Edits to a minibinder against a DUF551 domain-containing protein

The target was a DUF551 domain-containing protein, or possibly one domain of it. Its site combined hydrophobic side chains on β-strands with loops bearing polar, charged and bulky residues.

Target sequence: MTVRDAIEGFEIDNALLTGKEDGTVERNIMAIEALESMDNYRWIPVEERLPETSGVMREDEKLLILLPDGMRTVSFYISTSSGRKIFFDGWDTYNPVAWMPLPDNQN

Starting 94-residue minibinder: GKTITISKDDNSKAWQITLDNGTKFRVLNHEKELLIFVLDGKDGSQEHVDVPYDDLKEGEEEYLELTNDKGETFQVKVVAKGKELTITITLISN

Predicted structure:
């Protein structure tokens, strides 16, 4: 069972719990939110999904990327004026196999 | 303004240009298909503009503009002749 399968299961369960007021729906929502967080902070293969593009390359839009040789570095994912989407850090472009969002500053 | 000449065949390195006012500009040849220009802002942001090689006609002047976080506008002129790209960056001010 994948994280996605578990999330779908909780969503199906909540759809069937019309009228339940014992806290079960709320607990399932908390579980979904935790699982979604786990799914975002893993190596996401580029074939599975790509990040959203950065309009301006700012600190809070940085991604951690994994290169084919196993090297890890920080990059943006940008859209060019011609509509191409590239991993670019302002100096070099990259062709990673996987990516992960970097956490923003947390309170 | 500052002028540099680069080759369409060299896509392994960004060229950094420091203008007379201290502004740093980078030029990158992405996969021999796309020319990317990057301008650093004071707040850590980076502005960028690009031109595909398919938009560059032999010997013709192509013009792009970038504005930094201080409101300074720079004109980038690109001329392609064979394998050579001649790039001129000029502050045209606001």
């Amino acid at each position: 069972m994948t994280v996605r399968d578990a999330i779908e299961g909780f969503e199906i369960d909540n759809a069937l719990l019309t009228g339940k007021e014992d806290g079960t729906v709320e607990r399932n929502i908390m579980a979904i939110e935790a699982l979604e967080s786990m799914d975002n902070y893993r190596w996401i293969p580029v074939e599975e999904r790509l990040p959203e593009t950065s309009g301006v390359m700012r600190e809070d839009e940085k991604l951690l990327i994994l290169l084919p040789d196993g090297m890890r570095t920080v990059s943006f994912y940008i859209s060019t004026s011609s509509g191409r989407k590239i991993f670019f850090d302002g100096w070099d472009t990259y062709n990673p196999v996987a990516w992960m969002p970097l956490p923003d500053n947390q309170n | 303004g500052k002028t540099i000449t680069i080759s369409k065949d060299d896509n392994s390195k960004a060229w950094q240009i420091t203008l007379d006012n201290g502004t740093k500009f980078r030029v990158l040849n992405h996969e021999k298909e796309l020319l990317i220009f990057v301008l650093d802002g004071k707040d850590g942001s980076q502005e960028h503009v690009d031109v595909p090689y398919d938009d560059l006609k032999e010997g013709e002047e192509e013009y792009l503009e970038l504005t930094n976080d201080k409101g300074e506008t720079f004109q980038v002129k690109v001329v392609a002749k064979g394998k050579e790209l001649t790039i001129t960056i000029t502050l045209i001010s606001n």

All structures were computed, and every binding outcome was a prediction drawn from a modelled interface.

Initially, binder strands lay across target Ile78, Ile86, Phe88 and Trp91, and also reached target Met57 and the stretch from Thr80 to Arg84. Each trial altered the best design so far, called the working design. Below, residues numbered up to 50 are the binder's, and higher numbers are the target's.

Trial 1 put leucine in place of Gln16, which rested against target Trp91 from the second strand. Engineered into the starting design, the edit greatly tightened predicted binding and was kept. The leucine had no lasting contact, but the binder shifted: Ser12 hydrogen-bonded to target Thr93, Ala14 met Phe88 and Arg26 met Gly90, while some other contacts lapsed. The gain probably came from this repositioning.

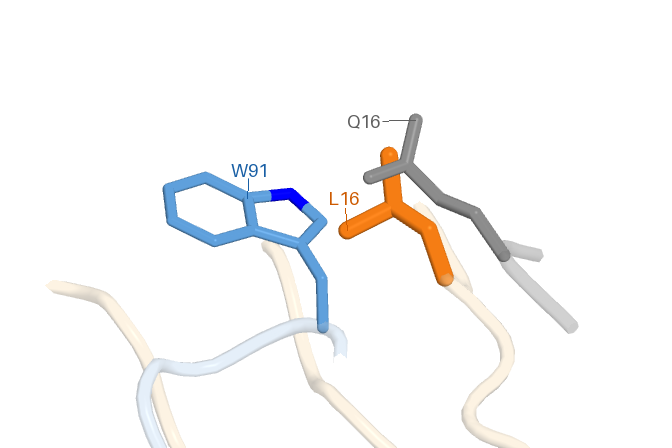
Leucine (orange) in place of Gln16 (gray), with target Trp91 (blue). Each close-up shows one of several predicted models, with close polar atoms joined by dashes; some don't hold up in repeat predictions, and the text doesn't count them.

Trial 2 put aspartate in place of third-strand His30, which hydrogen-bonded to target Arg84 and lay against Ile86 and Thr93. The computed outcome was negative for binding, and histidine stayed. Aspartate formed a salt bridge with Arg84 but left Thr93, and binder Glu31 lost its own bridge to Arg84. One ion pair apparently just displaced another, at a cost in packing.

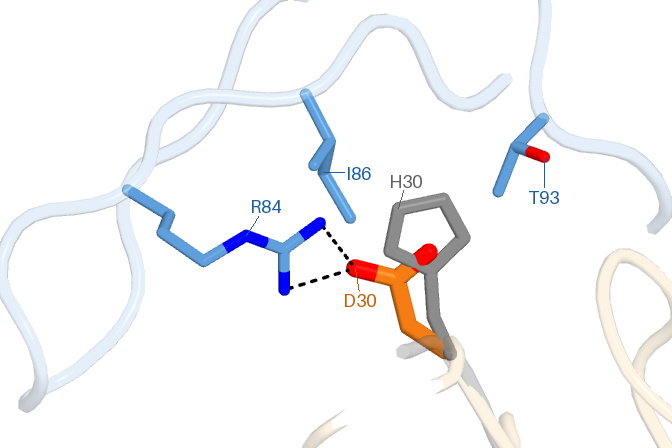
Aspartate in place of His30, with target Arg84, Ile86 and Thr93.

Trial 3 tested proline in place of fifth-strand Gly44, whose backbone hydrogen-bonded to those of target Arg58 and Glu59. With proline included, the binder was predicted to underperform the working design. Proline, which lacks an amide hydrogen, only grazed target Met57, and seemingly offered nothing in return for the lost bonds.

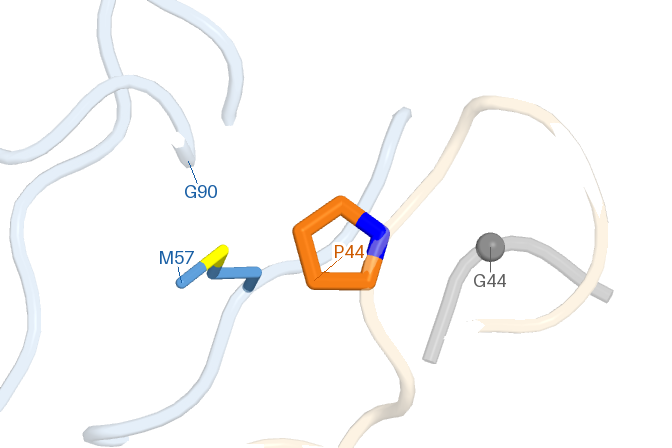
Proline in place of Gly44, with target Met57 and Gly90, the old binder overlaid on the new pose.

Trial 4 put lysine in place of third-strand Arg26, which hydrogen-bonded to the backbone of target Gly90 and lay against Gly90 and Trp91. Under this edit, the modelled interface became much weaker. No reliable pose emerged. Since the charge was unchanged, arginine's flat, hydrogen-bonding guanidinium group was probably what mattered.

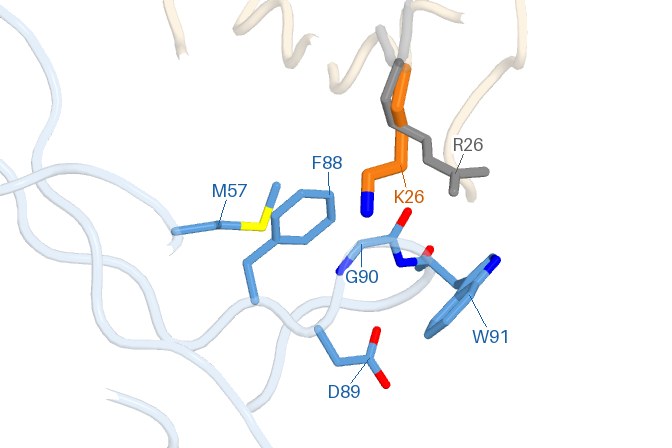
Lysine in place of Arg26, overlaid on the earlier pose, with target Phe88, Gly90 and Trp91.

Trial 5 introduced proline in place of Leu28, a third-strand residue touching target Phe88 and Thr93. Built into the working design, it loosened predicted binding. The binder docked differently, with proline against target Trp91 and Asp92. Proline likely distorted the strand as well as removing a hydrophobic partner for Phe88.

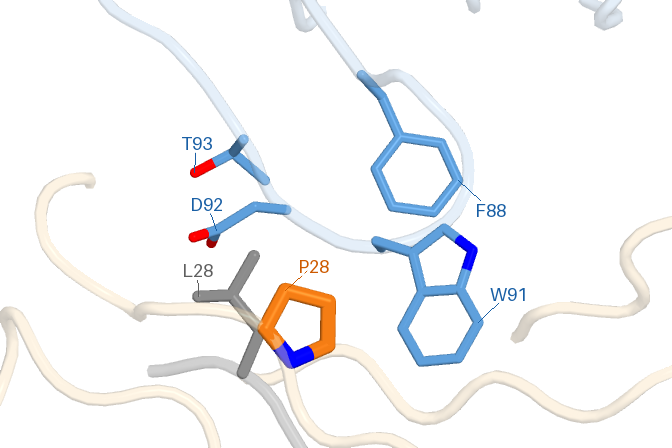
Proline in place of Leu28, with target Phe88, Trp91, Asp92 and Thr93, the old binder overlaid on the new pose.

Trial 6 combined lysine in place of Leu28, phenylalanine in place of Leu35 and threonine in place of Asp50. Leu28 touched target Phe88 and Thr93, the other two touched Thr80, and Asp50 also hydrogen-bonded to Ser81. The computed effect on binding was strongly negative. The binder could not be placed with confidence. A charge beside Phe88 may have hurt, but no edit was isolated.

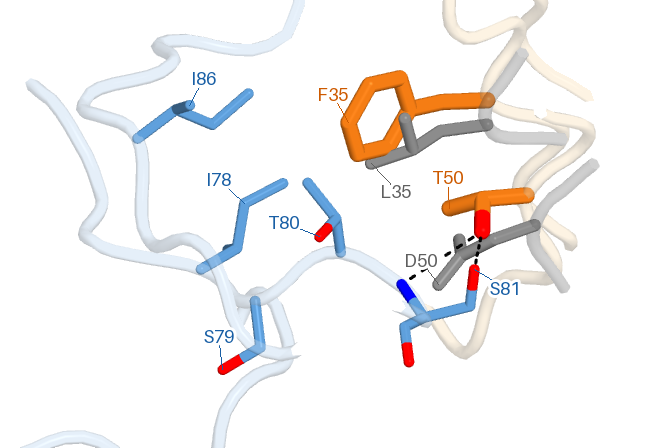
Threonine in place of Asp50 and phenylalanine in place of Leu35, with target Thr80 and Ser81.

Trial 7 put tyrosine in place of Gln46, a loop residue that touched target Met57 and paired with its backbone. With tyrosine, predicted binding tracked the working design closely, and the edit was not kept. Tyrosine retained those contacts and added packing and a hydrogen bond with target Glu59. The contacts did not explain the lack of gain.

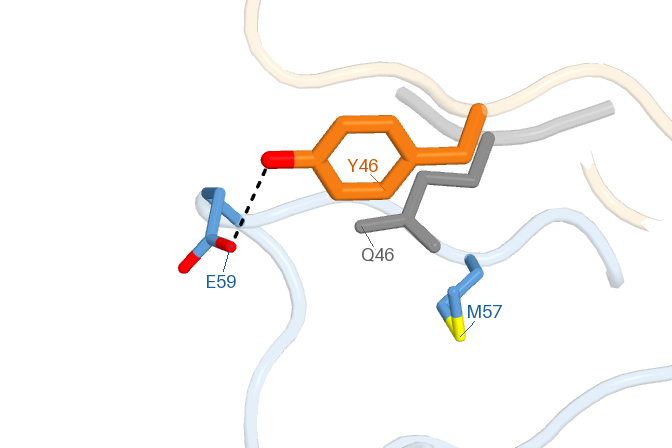
Tyrosine in place of Gln46, with target Met57 and Glu59.

Trial 8 tested arginine in place of fourth-strand Glu33, which hydrogen-bonded to target Thr80 and Ser82 and formed a salt bridge with Arg84. Under this edit, the predicted interface became far weaker. No dependable pose was found, plausibly because attraction to Arg84 had turned into repulsion.

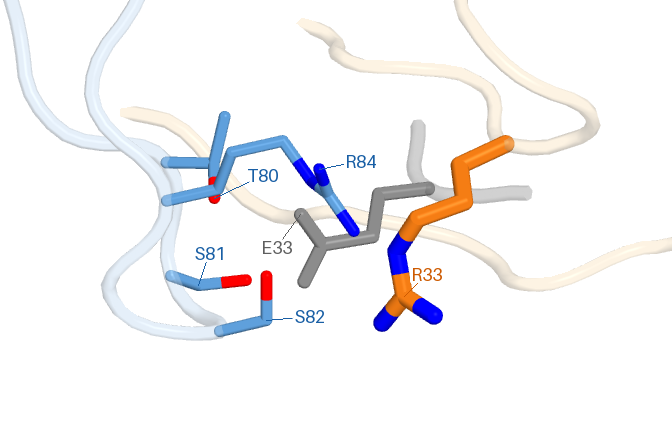
Arginine in place of Glu33, with target Thr80, Ser82 and Arg84.

Trial 9 put threonine in place of Leu28, leucine in place of Glu33 and methionine in place of Ser45. Leu28 covered target Phe88, Glu33 paired with Arg84, and Ser45 only brushed Val56, Met57 and Arg58. Together the edits greatly loosened predicted binding. The pose was unresolved. Reduced packing and the missing acid were both plausible causes.

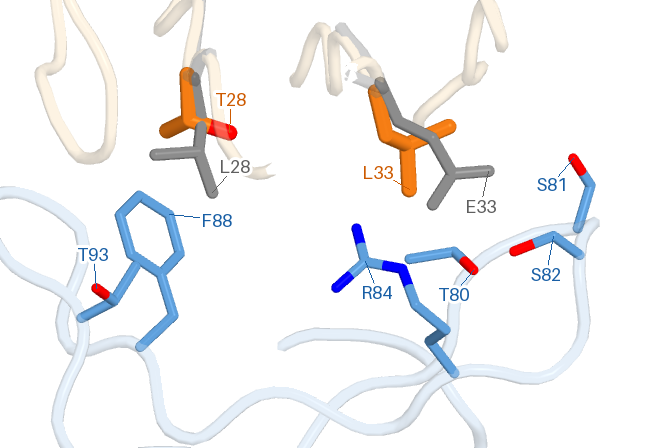
Leucine in place of Glu33 and threonine in place of Leu28, overlaid on the earlier pose, with target Arg84 and Phe88.

Trial 10 put valine in place of both Leu28 and His48, and glutamine in place of Gly44. Leu28 touched target Phe88 and Thr93, while His48 bonded to the target backbone at Ser79, and Gly44 at Arg58 and Glu59. The computed outcome was strongly negative for binding. Val28 kept only Phe88, Gln44 made glancing contacts, and Val48 met Thr80 and the Ser81 backbone. The loss could not be assigned to one edit.

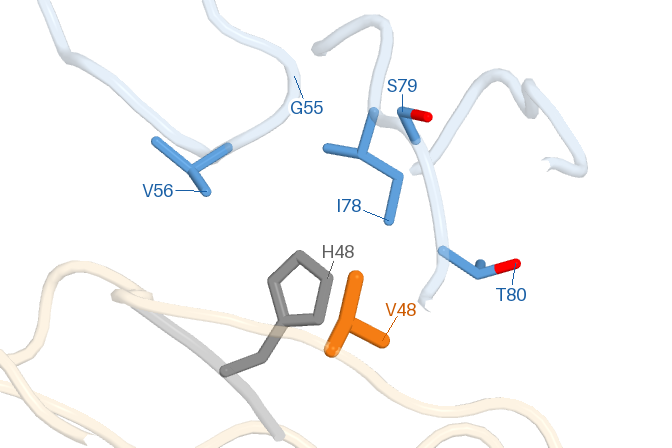
Valine in place of His48, with target Ile78, Ser79 and Thr80.

Trial 11 altered the third strand, with methionine in place of Arg26, isoleucine in place of Leu28 and tyrosine in place of His30. Their target partners included Gly90, Phe88 and Arg84, respectively. This binder was predicted to fall far short of the working design. It had no trustworthy pose. Losing Arg26 may have sufficed, as in trial 4.

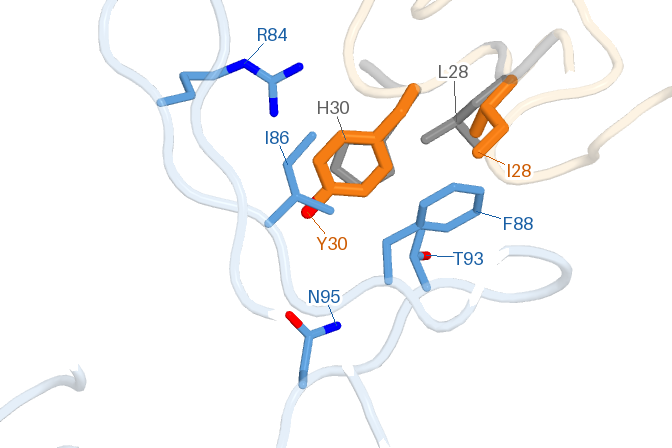
Tyrosine in place of His30 and isoleucine in place of Leu28, overlaid on the earlier pose, with target Arg84, Ile86 and Phe88.

Trial 12 put methionine in place of both Leu35 and Phe37, and proline in place of Asp50. Leu35 touched target Thr80, Phe37 sat against Met57, Ile78 and Phe88, and Asp50 bonded to Ser81. The modelled interface became much weaker. With no reliable pose, lost aromatic packing and lost hydrogen bonds both remained possible explanations.

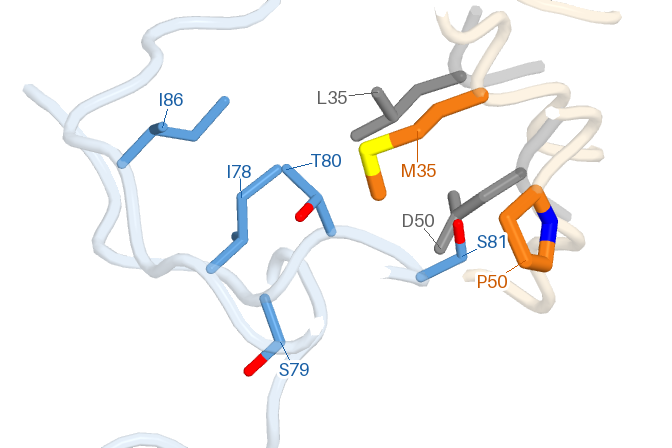
Proline in place of Asp50 and methionine in place of Leu35, with target Thr80 and Ser81.

Trial 13 tested glutamine in place of sixth-strand Asp50, which touched target Thr80 and hydrogen-bonded to the backbone and side chain of Ser81. Engineered into the working design, it sharply loosened predicted binding. No convincing pose remained, suggesting that this loop suited a short, charged acceptor better than a longer, neutral amide.

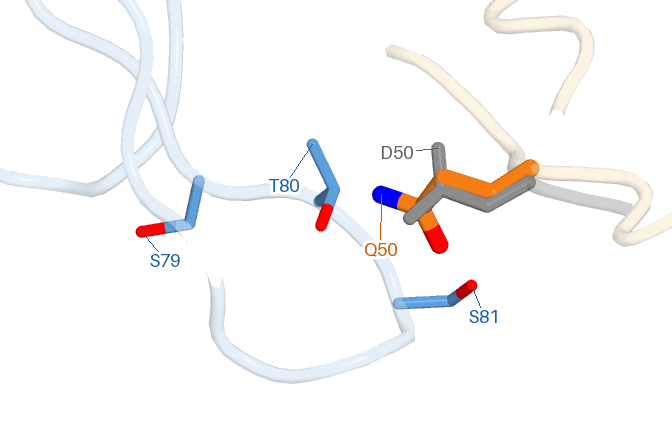
Glutamine in place of Asp50, with target Ser79, Thr80 and Ser81.

Trial 14 put leucine in place of Gly44, the backbone partner of target Arg58 and Glu59. The computed outcome was positive for binding, and the edit was kept. Leucine nestled against target Met57, Glu59 and Phe76, and the backbone pairing with Met57 passed from binder Gln46 to Ser45. Unlike proline, leucine apparently more than repaid the lost bonds through hydrophobic packing.

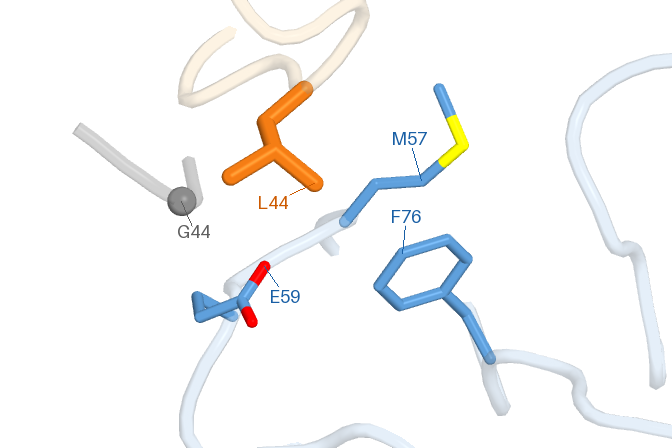
Leucine in place of Gly44, with target Met57, Glu59 and Phe76, the old binder overlaid on the new pose.

Trial 15 combined valine in place of Glu33, tyrosine in place of Phe37 and arginine in place of His48, whose target partners included Arg84, Phe88 and Ser79, respectively. With these edits, the binder was expected to underperform the working design by a wide margin. Its placement was uncertain. Removing the acid probably contributed, though the edits were not separated.

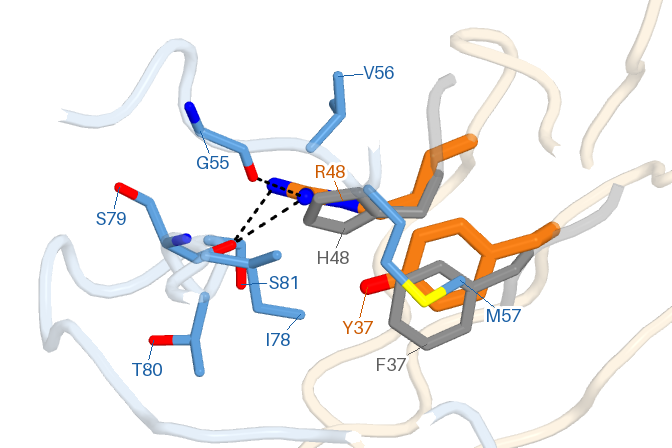
Arginine in place of His48 and tyrosine in place of Phe37, with target Met57, Ile78 and Ser79.

Trial 16 put glutamine back in place of Leu16, lysine in place of Thr18 and alanine in place of Ser45. Leu16 by then touched target Trp91, Thr18 had no stable contact, and Ser45 paired with the Met57 backbone. The predicted interface became stronger, and all three edits were kept. Gln16 touched Trp91, Lys18 found no lasting partner, Ala45 added packing against Met57, and binder His48 gained a bond to the target Gly55 backbone. No edit could be credited alone, but leucine at position 16 appeared dispensable.

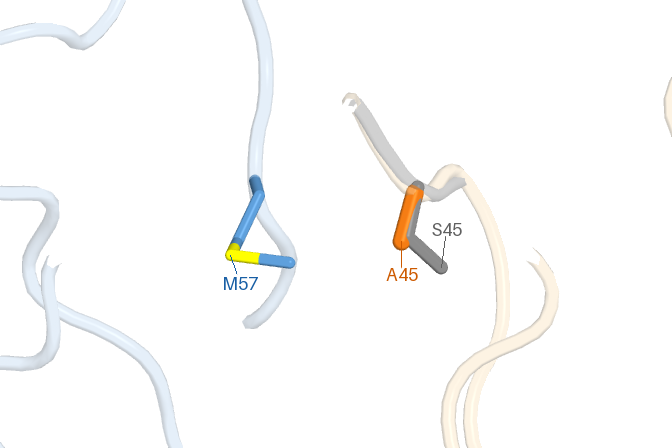
Alanine in place of Ser45, with target Met57.

Trial 17 put isoleucine in place of Ala14, leucine in place of Glu33 and lysine in place of Ala45, which contacted target Trp91, Arg84 and Met57, respectively. Built into the working design, these edits greatly loosened predicted binding. The binder shifted, Ile14 and Lys45 only skimmed the target, Leu33 touched Arg84 without an ion pair, and binder Arg26 left Gly90. Crowding and lost charge may both have contributed.

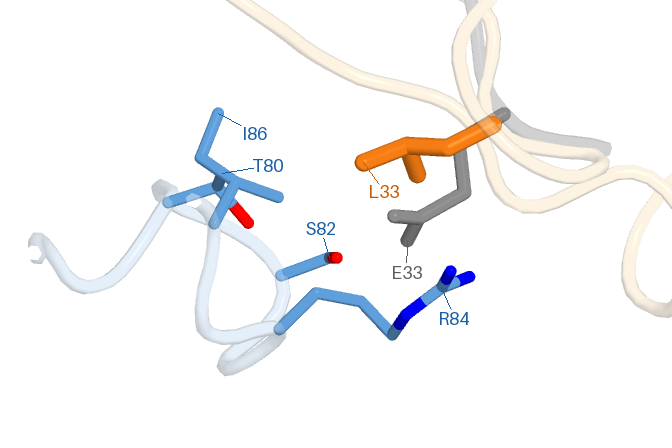
Leucine in place of Glu33, with target Thr80, Ser82 and Arg84, the old binder overlaid on the new pose.

Trial 18 tested lysine in place of Glu33, still bonded to target Thr80, Ser82 and Arg84. The computed effect on binding was strongly negative. Lysine kept only the Ser82 hydrogen bond, and binder His30 lost its bonds to Arg84, again suggesting charge repulsion.

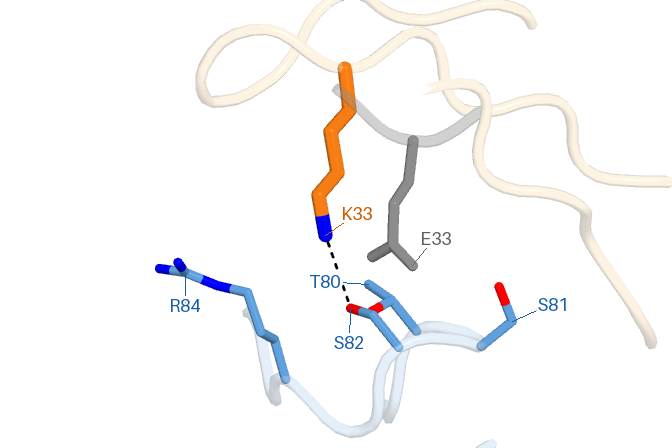
Lysine in place of Glu33, with target Thr80, Ser82 and Arg84.

The best design came from trial 16. It differed from the start by Lys18, Leu44 and Ala45, had a confidently modelled interface, and was predicted to bind far better.

Final sequence: GKTITISKDDNSKAWQIKLDNGTKFRVLNHEKELLIFVLDGKDLAQEHVDVPYDDLKEGEEEYLELTNDKGETFQVKVVAKGKELTITITLISN

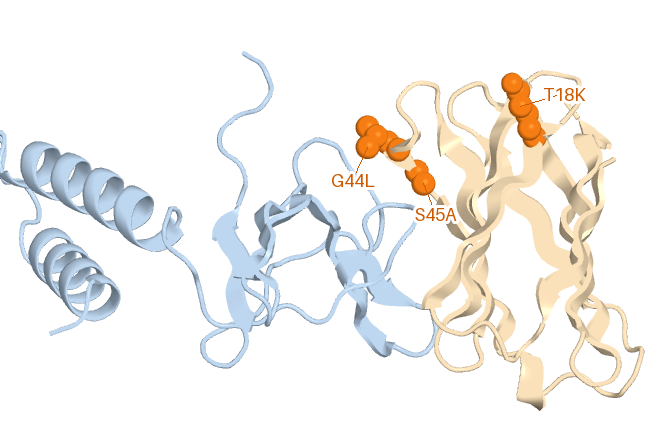
The final complex, with the target pale blue, the binder pale orange and side chains that differ from the start as orange spheres.

Overall, the predictions favored acids facing the target's polar loop: Glu33 for Thr80, Ser82 and Arg84, and Asp50 for Ser81, with binder His30 and Glu31 also engaging Arg84. They favored arginine at binder position 26 against target Gly90 and Trp91, and leucine at 28 over Phe88. Binder Leu35 and Phe37 added hydrophobic packing, though neither was edited alone. Near target Met57 and Phe76 they favored leucine at 44 and, less certainly, alanine at 45. They argued against positive charge or loss of the acid at 33, proline at strand positions 28 and 44, aspartate at 30, and even the mild-looking choices of lysine at 26 and glutamine at 50.